Lysine was the signature residue of this site on PPOD1 peroxidase from Acanthamoeba castellanii, recurring in both strands and loops. The binder was a 125-residue nanobody, numbered sequentially along its chain. All structures and effects were computed, and none was measured in an experiment.

Target, possibly a single domain: MPKKFTIKTHHGKYLCAEPAHTVVGNRDAAAAWEHREVIKLGGGKVYLKSAHGKYLSAETNGTVVANRDTPKEWETFHVHKLGNKKVHFKTHHGKYLCVEPSGKVIADRAAPKEWETFEFRKTH

Starting nanobody: QVQLVESGGGSVQAGGSLRLSCAASGNTSDIEIMGWFRQGPGKEREGVASINTGDGSTYYTDSVKGRFTISQDNAKNTIYLQMNSLKPEDTAMYFCAGDDLYFDGPLRRRGYDYWGRGTQVTVSS

Structure prediction before any mutation:
């Protein structure tokens, strides 16, 4: 079976890739849209493929979308493990993925804190 | 949950050999890396050897290269550490470790979430 992972925010919600290719961090439970495939590239680098078959991307301005068909540099995330399934995700642009208390997802943080810390768990 | 159980520790004279085993049980199909760490008297726990369970790649700390060999039997969810030419400085509690998500740093302690209770290896001069 393909390996699927959930990403749980500091706020206790799940990261979701919606059919419209938006990415939000406001889901109370992990259903299909909260699971993604992880493609390992070596060196702690991954692509994150949504349930809709698209790759998550961090744009230069920090906008995070899940609309890419072909993954390249902007779809590369560096995973830093912190123990206990906790991680930071660092983008190609040197910034950290963040989910704000509202559920807004943005990758504009230069240094990681609590809102940039996620539980990254395999579910299958 | 994943449970790791080590065996094969004991006492041996310098120059001797021991073979450690670590059996994994529970939800083991998700494990991507397993390895051995050791902690000697008054020392910090250090990585010794690890193996990527998917592609078989192995990693060793410099002080054991050429003397220790890590291997796996995926059908039994078990890894082994063959320790040859043992030295008194190899005396330590040896711990099996594992994790579901492998990244760079295969000998770094913080990369591993699953841990066994350890098995003692004592090498007398």
């Amino acid at each position: 079976m393909p390996k699927k992972f959930t990403i749980k925010t500091h706020h206790g919600k799940y990261l979701c890739a919606e059919p419209a290719h938006t990415v939000v961090g406001n889901r109370d439970a992990a259903a299909a849209w909260e699971h993604r495939e992880v493609i390992k590239l070596g060196g702690g680098k991954v692509y994150l493929k949504s349930a809709h078959g698209k790759y998550l991307s961090a744009e230069t301005n920090g906008t995070v979308v899940a609309n890419r068909d072909t993954p390249k540099e902007w779809e590369t995330f560096h995973v830093h493990k912190l123990g206990n399934k906790k991680v930071h995700f660092k983008t190609h642009h040197g910034k950290y993925l963040c989910v704000e208390p509202s559920g807004k997802v943005i990758a504009d943080r230069a240094a990681p804190k609590e809102w940039e810390t996620f539980e990254f768990r395999k579910t299958h | 949950q994943v449970q790791l159980v080590e065996s094969g520790g004991g006492s041996v004279q310098a120059g001797g050999s021991l073979r450690l085993s670590c059996a994994a049980s529970g939800n083991t199909s998700d494990i991507e890396i397993m390895g051995w760490f050791r902690q000697g008297p008054g020392k910090e726990r250090e990585g010794v050897a690890s193996i990527n369970t998917g592609d078989g790649s192995t990693y060793y700390t410099d002080s054991v290269k050429g003397r220790f060999t890590i291997s796996q039997d995926n059908a039994k969810n078990t890894i082994y550490l063959q320790m040859n030419s043992l030295k008194p400085e190899d005396t330590a509690m040896y711990f099996c470790a594992g994790d579901d998500l492998y990244f760079d740093g295969p000998l770094r302690r913080r990369g591993y979430d699953y841990w066994g209770r350890g098995t003692q290896v004592t090498v007398s001069s």

The starting nanobody, which had no reliably modelled pose, was the first working design. Each mutant was made from the working design of the time and compared with it.

## Mutant 1: CDR1 and CDR3

The combination p.Glu32Ala/p.Arg110Glu/p.Gly111Asn was predicted to be deleterious and was dropped. It removed an acid from CDR1, reversed a charge in CDR3 and replaced a flexible glycine. With neither version convincingly placed on the target, contacts offered no explanation.

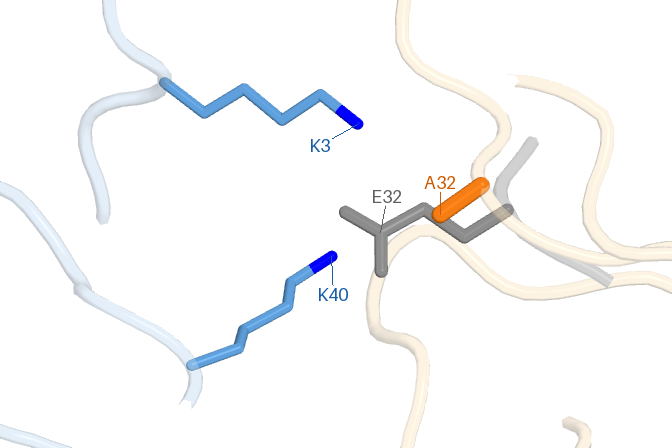
The p.Glu32Ala edit, with the old side chain in gray, the new one in orange and target Lys3 and Lys40 in blue. Here and below, any dashes link polar atoms that lie close in one sampled model; the discussion ignores those that don't recur across predictions.

## Mutant 2: three CDR3 positions

Next came p.Asp99Tyr/p.Asp104Gly/p.Tyr114Asn, also predicted to be deleterious. The pose remained uncertain. Losing two carboxylates may have been costly against a lysine-rich surface, although no single edit could be blamed.

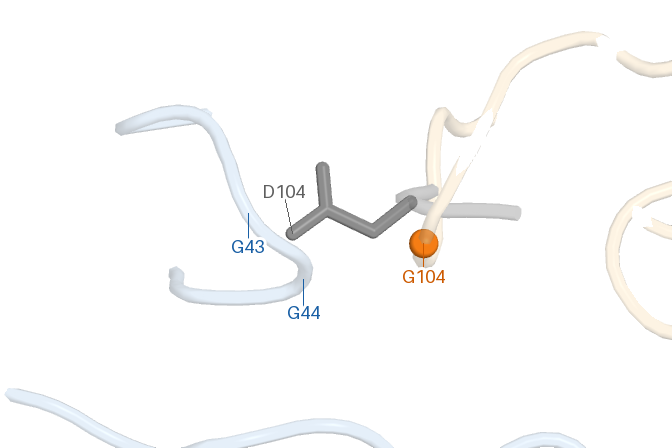
The p.Asp104Gly edit with target Gly43 and Gly44.

## Mutant 3: CDR2 and CDR3

The pair p.Ser57Thr/p.Asp99Ser was predicted to be neutral and was not retained. Adding a methyl group in CDR2 and exchanging a CDR3 acid for a hydroxyl left the nanobody's placement unresolved.

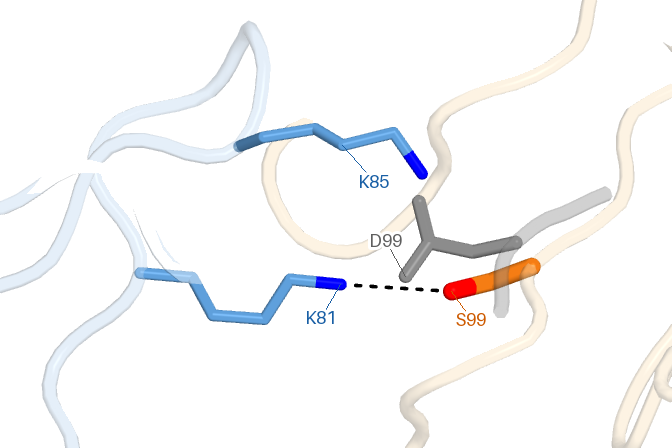
The p.Asp99Ser edit with target Lys81 and Lys85.

## Mutant 4: two aspartates

For p.Asp30Leu/p.Asp99Trp, the predicted effect was deleterious. Hydrophobic side chains replaced acids in CDR1 and CDR3, and no dependable pose emerged. The loss of negative charge was again a possible cause.

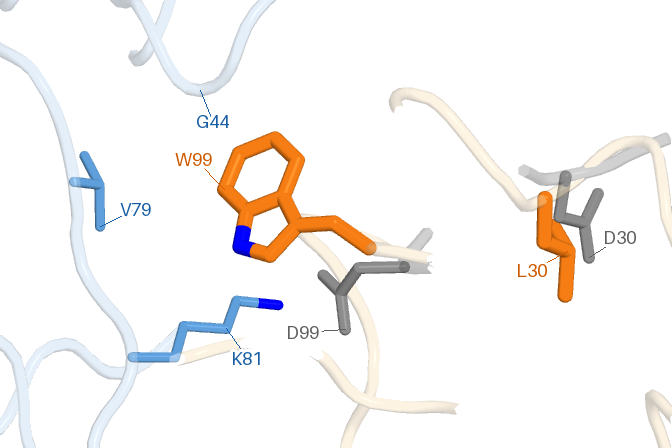
The p.Asp99Trp and p.Asp30Leu edits with target Gly44, Val79 and Lys81, the old binder overlaid on the new pose.

## Mutant 5: position 103

On its own, p.Phe103Trp was predicted to be deleterious, so the starting sequence still stood. The larger ring may have been harder to accommodate in CDR3, but there were no trustworthy contacts to confirm this.

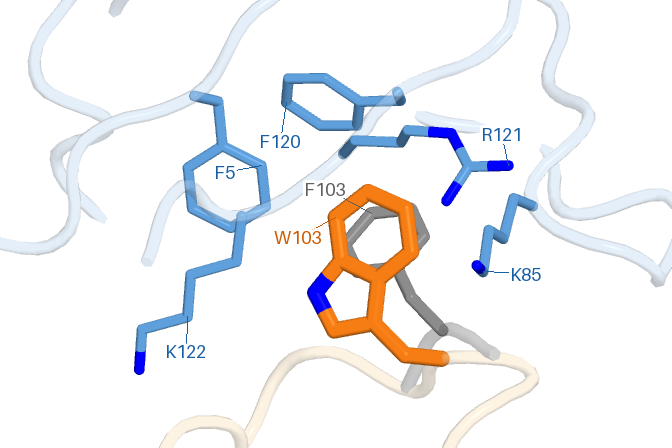
The p.Phe103Trp edit with target Phe5, Lys85, Phe120, Arg121 and Lys122, the old binder overlaid on the new pose.

## Mutant 6: positions 29, 32 and 101

The edits p.Ser29Asp/p.Glu32Ser/p.Leu101Gly were together predicted to be deleterious and were discarded. They moved an acid along CDR1 and stripped a hydrophobic side chain from CDR3. The pose was still too uncertain to show what mattered.

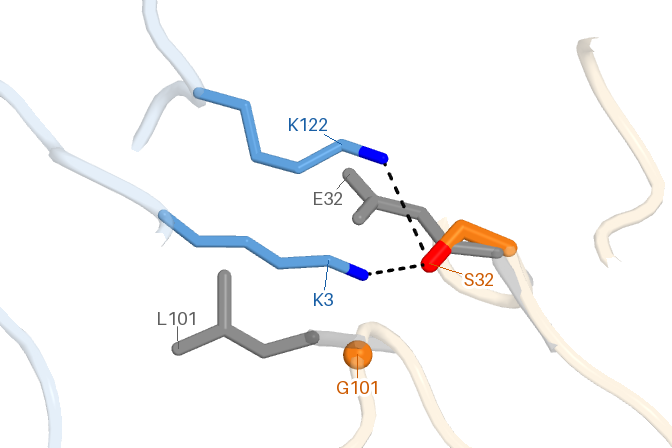
The p.Leu101Gly and p.Glu32Ser edits with target Lys3 and Lys122, the old binder overlaid on the new pose.

## Mutant 7: position 101

The single edit p.Leu101Ile was predicted to be beneficial and gave a new working design. A credible pose appeared, with Ile101 in CDR3 resting against target Phe5 and Phe120 and hydrogen bonding through its backbone to target Lys81. Isoleucine is the same size as leucine but branches nearer the backbone, which may have steadied the loop or fitted this aromatic patch more closely.

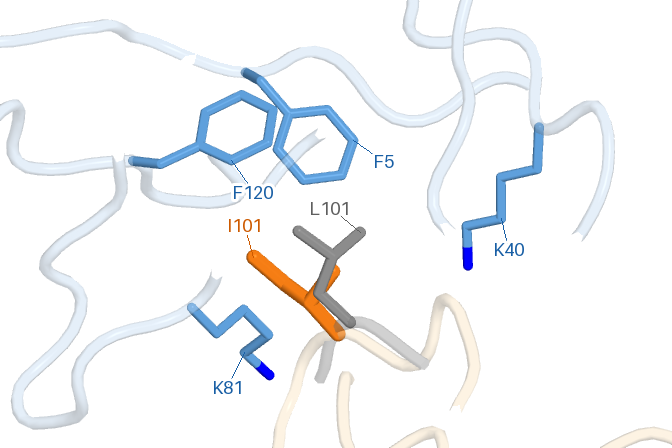
The p.Leu101Ile edit with target Phe5, Lys40, Lys81 and Phe120.

## Mutant 8: positions 54, 99 and 103

Together, p.Gly54Asp/p.Asp99Ser/p.Phe103Thr were predicted to be beneficial, and all three were carried forward. In CDR2, where glycine had made no lasting contact, Asp54 lay against target Lys3 and Lys122 and formed a salt bridge with the latter. Ser99 replaced the aspartate's salt bridge to target Lys81 with a hydrogen bond. Phe103 had spread across target Lys40, Val46, Val79, Lys81 and Phe120, whereas the smaller Thr103 touched target Gly44 and Val79 and made a backbone-to-backbone hydrogen bond with that glycine.

The pose also shifted. Binder Asp30 left target Lys122 for salt bridges with target Lys85 and Arg121, and binder Glu32 lost its bridge to target Lys122. The gain may have come from pairing charges better and bringing CDR3 closer to the target's glycine loop, but the edits could not be credited separately.

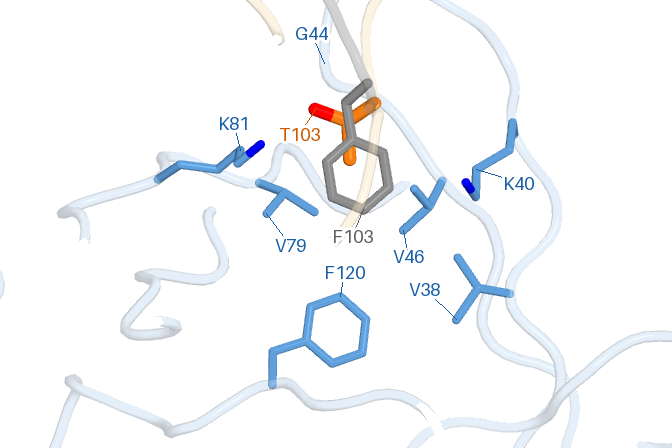
The p.Phe103Thr edit with target Val38, Lys40, Gly44, Val46, Val79, Lys81 and Phe120.

## Mutant 9: position 111

Introduced alone, p.Gly111Asp was predicted to be strongly deleterious and was rejected. Gly111 in CDR3 had hydrogen bonded through its backbone to target Lys81, and the mutant no longer had a reliable pose. The added side chain may have been hard to accommodate in the loop as it then stood.

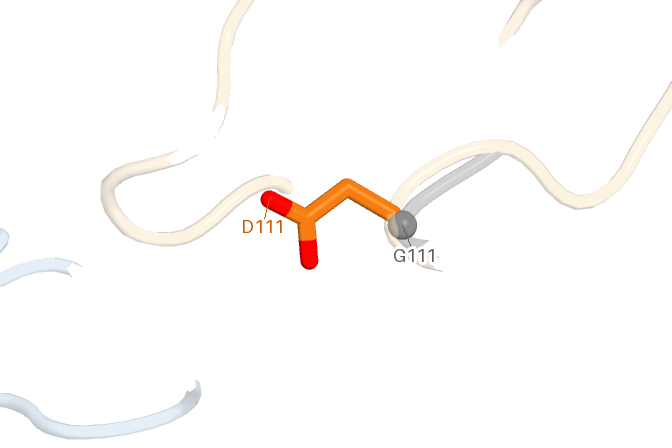
The p.Gly111Asp edit overlaid on the earlier pose, with no target residue near enough to be drawn.

## Mutant 10: all three CDRs

The set p.Ile31Pro/p.Thr53His/p.Tyr102Val was predicted to be highly deleterious and was not kept. Ile31 and Tyr102 had made backbone hydrogen bonds to target Lys122 and Lys40, respectively, while Thr53 had grazed target Lys122. None of their replacements held a steady contact.

In the shifted pose, binder Asp30 gave up target Lys85 and Arg121 for a backbone bond to target Lys122, and binder Asp54 gained a salt bridge to target Lys3. Proline restricts the backbone and may have reshaped CDR1, though its effect was not isolated.

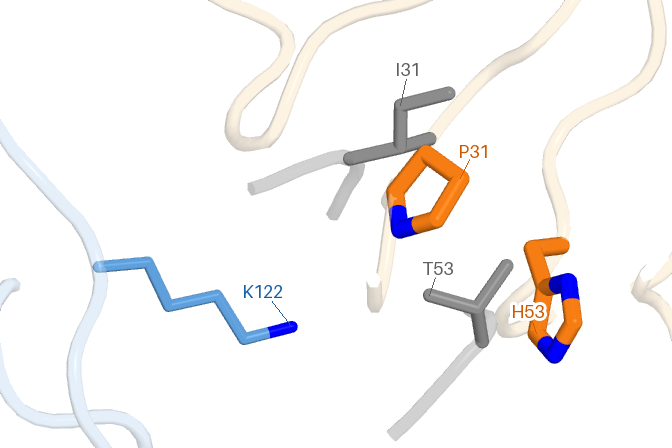
The p.Ile31Pro and p.Thr53His edits with target Lys122.

## Mutant 11: positions 30, 99 and 101

With p.Asp30Ser/p.Ser99Ala/p.Ile101Trp, the prediction was severely deleterious, and the working design stayed unchanged. No reliable pose survived. Serine could not reproduce Asp30's salt bridges to target Lys85 and Arg121, and alanine lacked Ser99's hydroxyl for bonding to target Lys81. Tryptophan may also have been too bulky for Ile101's place on target Phe5 and Phe120.

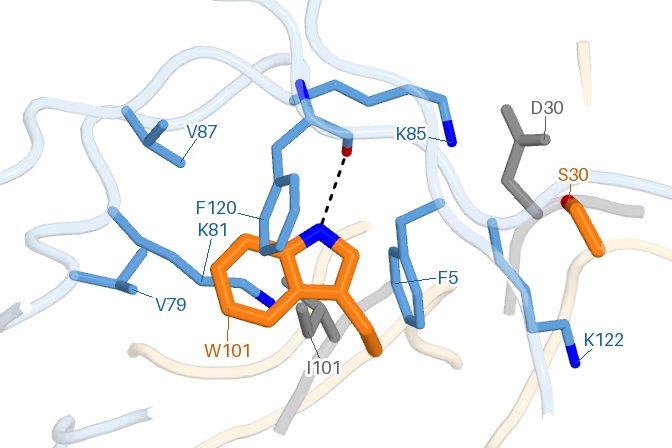
The p.Ile101Trp and p.Asp30Ser edits with target residues including Phe5, Lys81, Lys85 and Phe120.

## Mutant 12: positions 102 and 113

The CDR3 pair p.Tyr102Gly/p.Asp113Glu was predicted to be strongly deleterious and was set aside. Tyr102's backbone had bonded to target Lys40 and Asp113 had formed a salt bridge with target Lys81, but the mutant could not be placed with confidence. Glycine may have loosened the loop, or glutamate's extra carbon may have misplaced the charge.

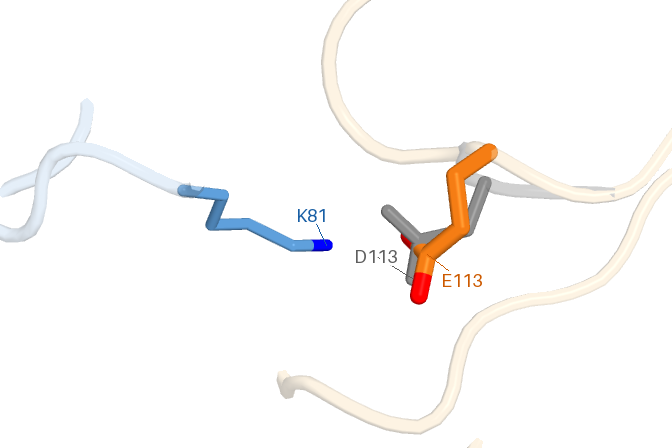
The p.Asp113Glu edit with target Lys81, the mutant overlaid on the earlier pose.

## Mutant 13: positions 108 and 111

Combined, p.Arg108Ala/p.Gly111Asp were predicted to be beneficial, and both entered the working design. Neither arginine nor alanine at 108 made steady target contact, and Asp111 kept glycine's backbone hydrogen bond to target Lys81. Elsewhere in CDR3, Ile101 gained packing against target Lys81, Thr103 reached target Val46, and Asp104 made a backbone-to-backbone bond with target Gly43.

Because p.Gly111Asp alone had fared so poorly on the same background, the difference lay with p.Arg108Ala, although that edit was never tried by itself. Removing the arginine may have let the loop accommodate aspartate or reduced repulsion from the basic target. Contacts at the edited positions did not explain the reversal.

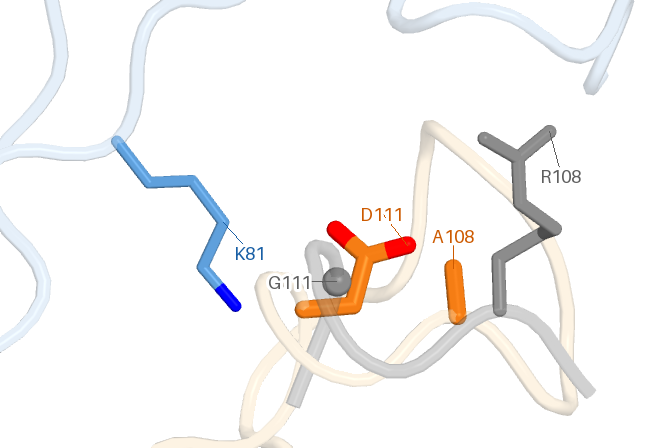
The p.Gly111Asp and p.Arg108Ala edits with target Lys81.

## Mutant 14: positions 31, 52 and 104

A strongly deleterious effect was predicted for p.Ile31Leu/p.Asn52Arg/p.Asp104Gln, which was not adopted. The pose became uncertain. Previously, Ile31's backbone had bonded to target Lys122, Asp104 had bonded to the backbones of target Gly43 and Gly44, and Asn52 had no stable contact. Adding a positive charge while removing a negative one plausibly suited this basic surface poorly.

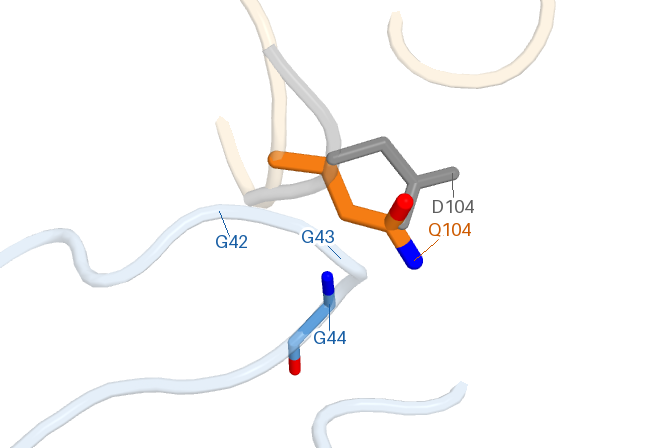
The p.Asp104Gln edit with target Gly42, Gly43 and Gly44, the mutant overlaid on the earlier pose.

## Mutant 15: positions 52 and 102

The pair p.Asn52Ser/p.Tyr102Val was predicted to be deleterious and was left behind. Ser52 gained a hydrogen bond to target Lys3, and binder Ser29 and Glu32 picked up contacts with target His124 and Lys3, respectively. Val102 kept the backbone bond to target Lys40 but lost tyrosine's packing against it, while binder Thr103 lost touch with target Val46. The CDR3 packing may have been worth more than the new contacts.

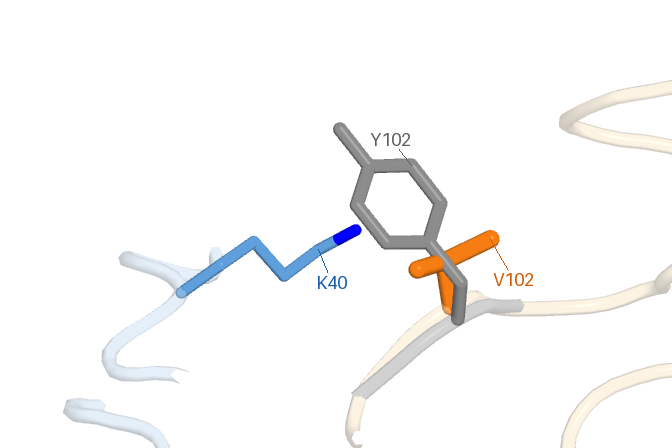
The p.Tyr102Val edit with target Lys40.

## Mutant 16: positions 32 and 114

The edits p.Glu32Arg/p.Tyr114Val were predicted to be highly deleterious and were rejected. Glu32 had packed against target Phe5 and formed a salt bridge with target Lys40, and Tyr114 had hydrogen bonded to target Lys85. The mutant had no dependable pose, possibly because arginine repelled the lysine that glutamate had attracted, and valine offered no polar side chain.

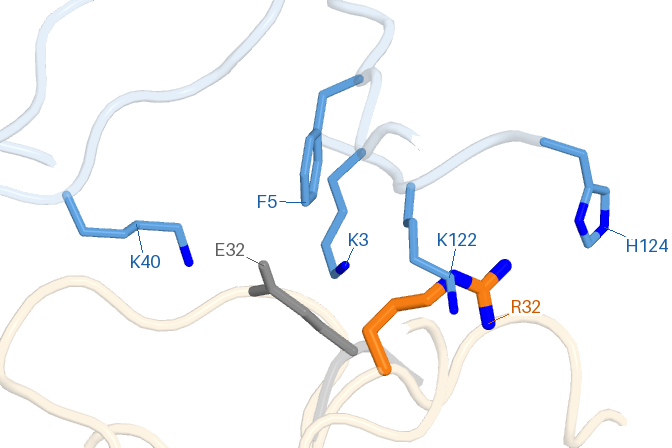
The p.Glu32Arg edit with target Lys3, Phe5, Lys40, Lys122 and His124, the mutant overlaid on the earlier pose.

## What the predictions favored

Mutant 13 was the best design overall, carrying p.Gly54Asp/p.Asp99Ser/p.Leu101Ile/p.Phe103Thr/p.Arg108Ala/p.Gly111Asp. It was predicted to be far better than the start, with a confidently modelled interface.

Final nanobody: QVQLVESGGGSVQAGGSLRLSCAASGNTSDIEIMGWFRQGPGKEREGVASINTDDGSTYYTDSVKGRFTISQDNAKNTIYLQMNSLKPEDTAMYFCAGSDIYTDGPLARRDYDYWGRGTQVTVSS

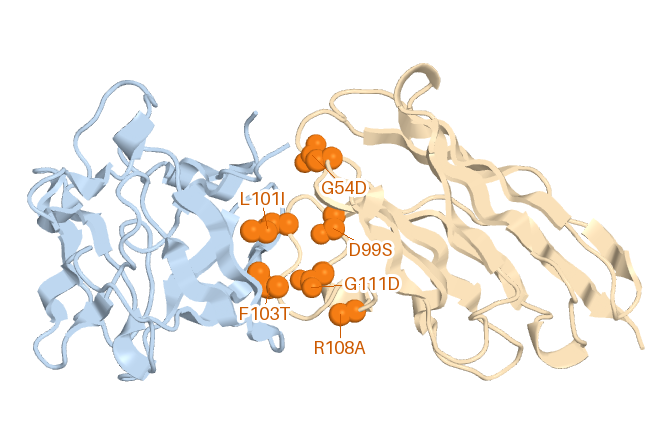
The final complex, with the target in pale blue, the binder in pale orange and side chains differing from the start as orange spheres.

The predictions favored a compact hydrophobic anchor surrounded by acids. Binder Ile101 supplied the anchor on target Phe5 and Phe120. Among the binder's acids, Asp30 paired with target Lys85 and Arg121, Glu32 with target Lys40, Asp54 with target Lys122, Asp100 with target Lys85, and Asp113 with target Lys81.

In the rest of CDR3, the favored design had an aromatic residue at 102 against target Lys40, a small threonine at 103 against target Val46 and Val79, and aspartate at 104, with the last two bonding to the target's glycine loop. Hydroxyl-bearing Ser99 and Tyr114 met target Lys81 and Lys85, respectively, and Asp111 was favored only alongside Ala108.

The predictions argued against tryptophan at binder positions 99, 101 and 103, valine or glycine at 102, proline at 31, new arginines at 32 or 52, and removal of the acids at 30, 32 and 104. Most of these were tried only in combination, so they were cautions rather than separately established effects.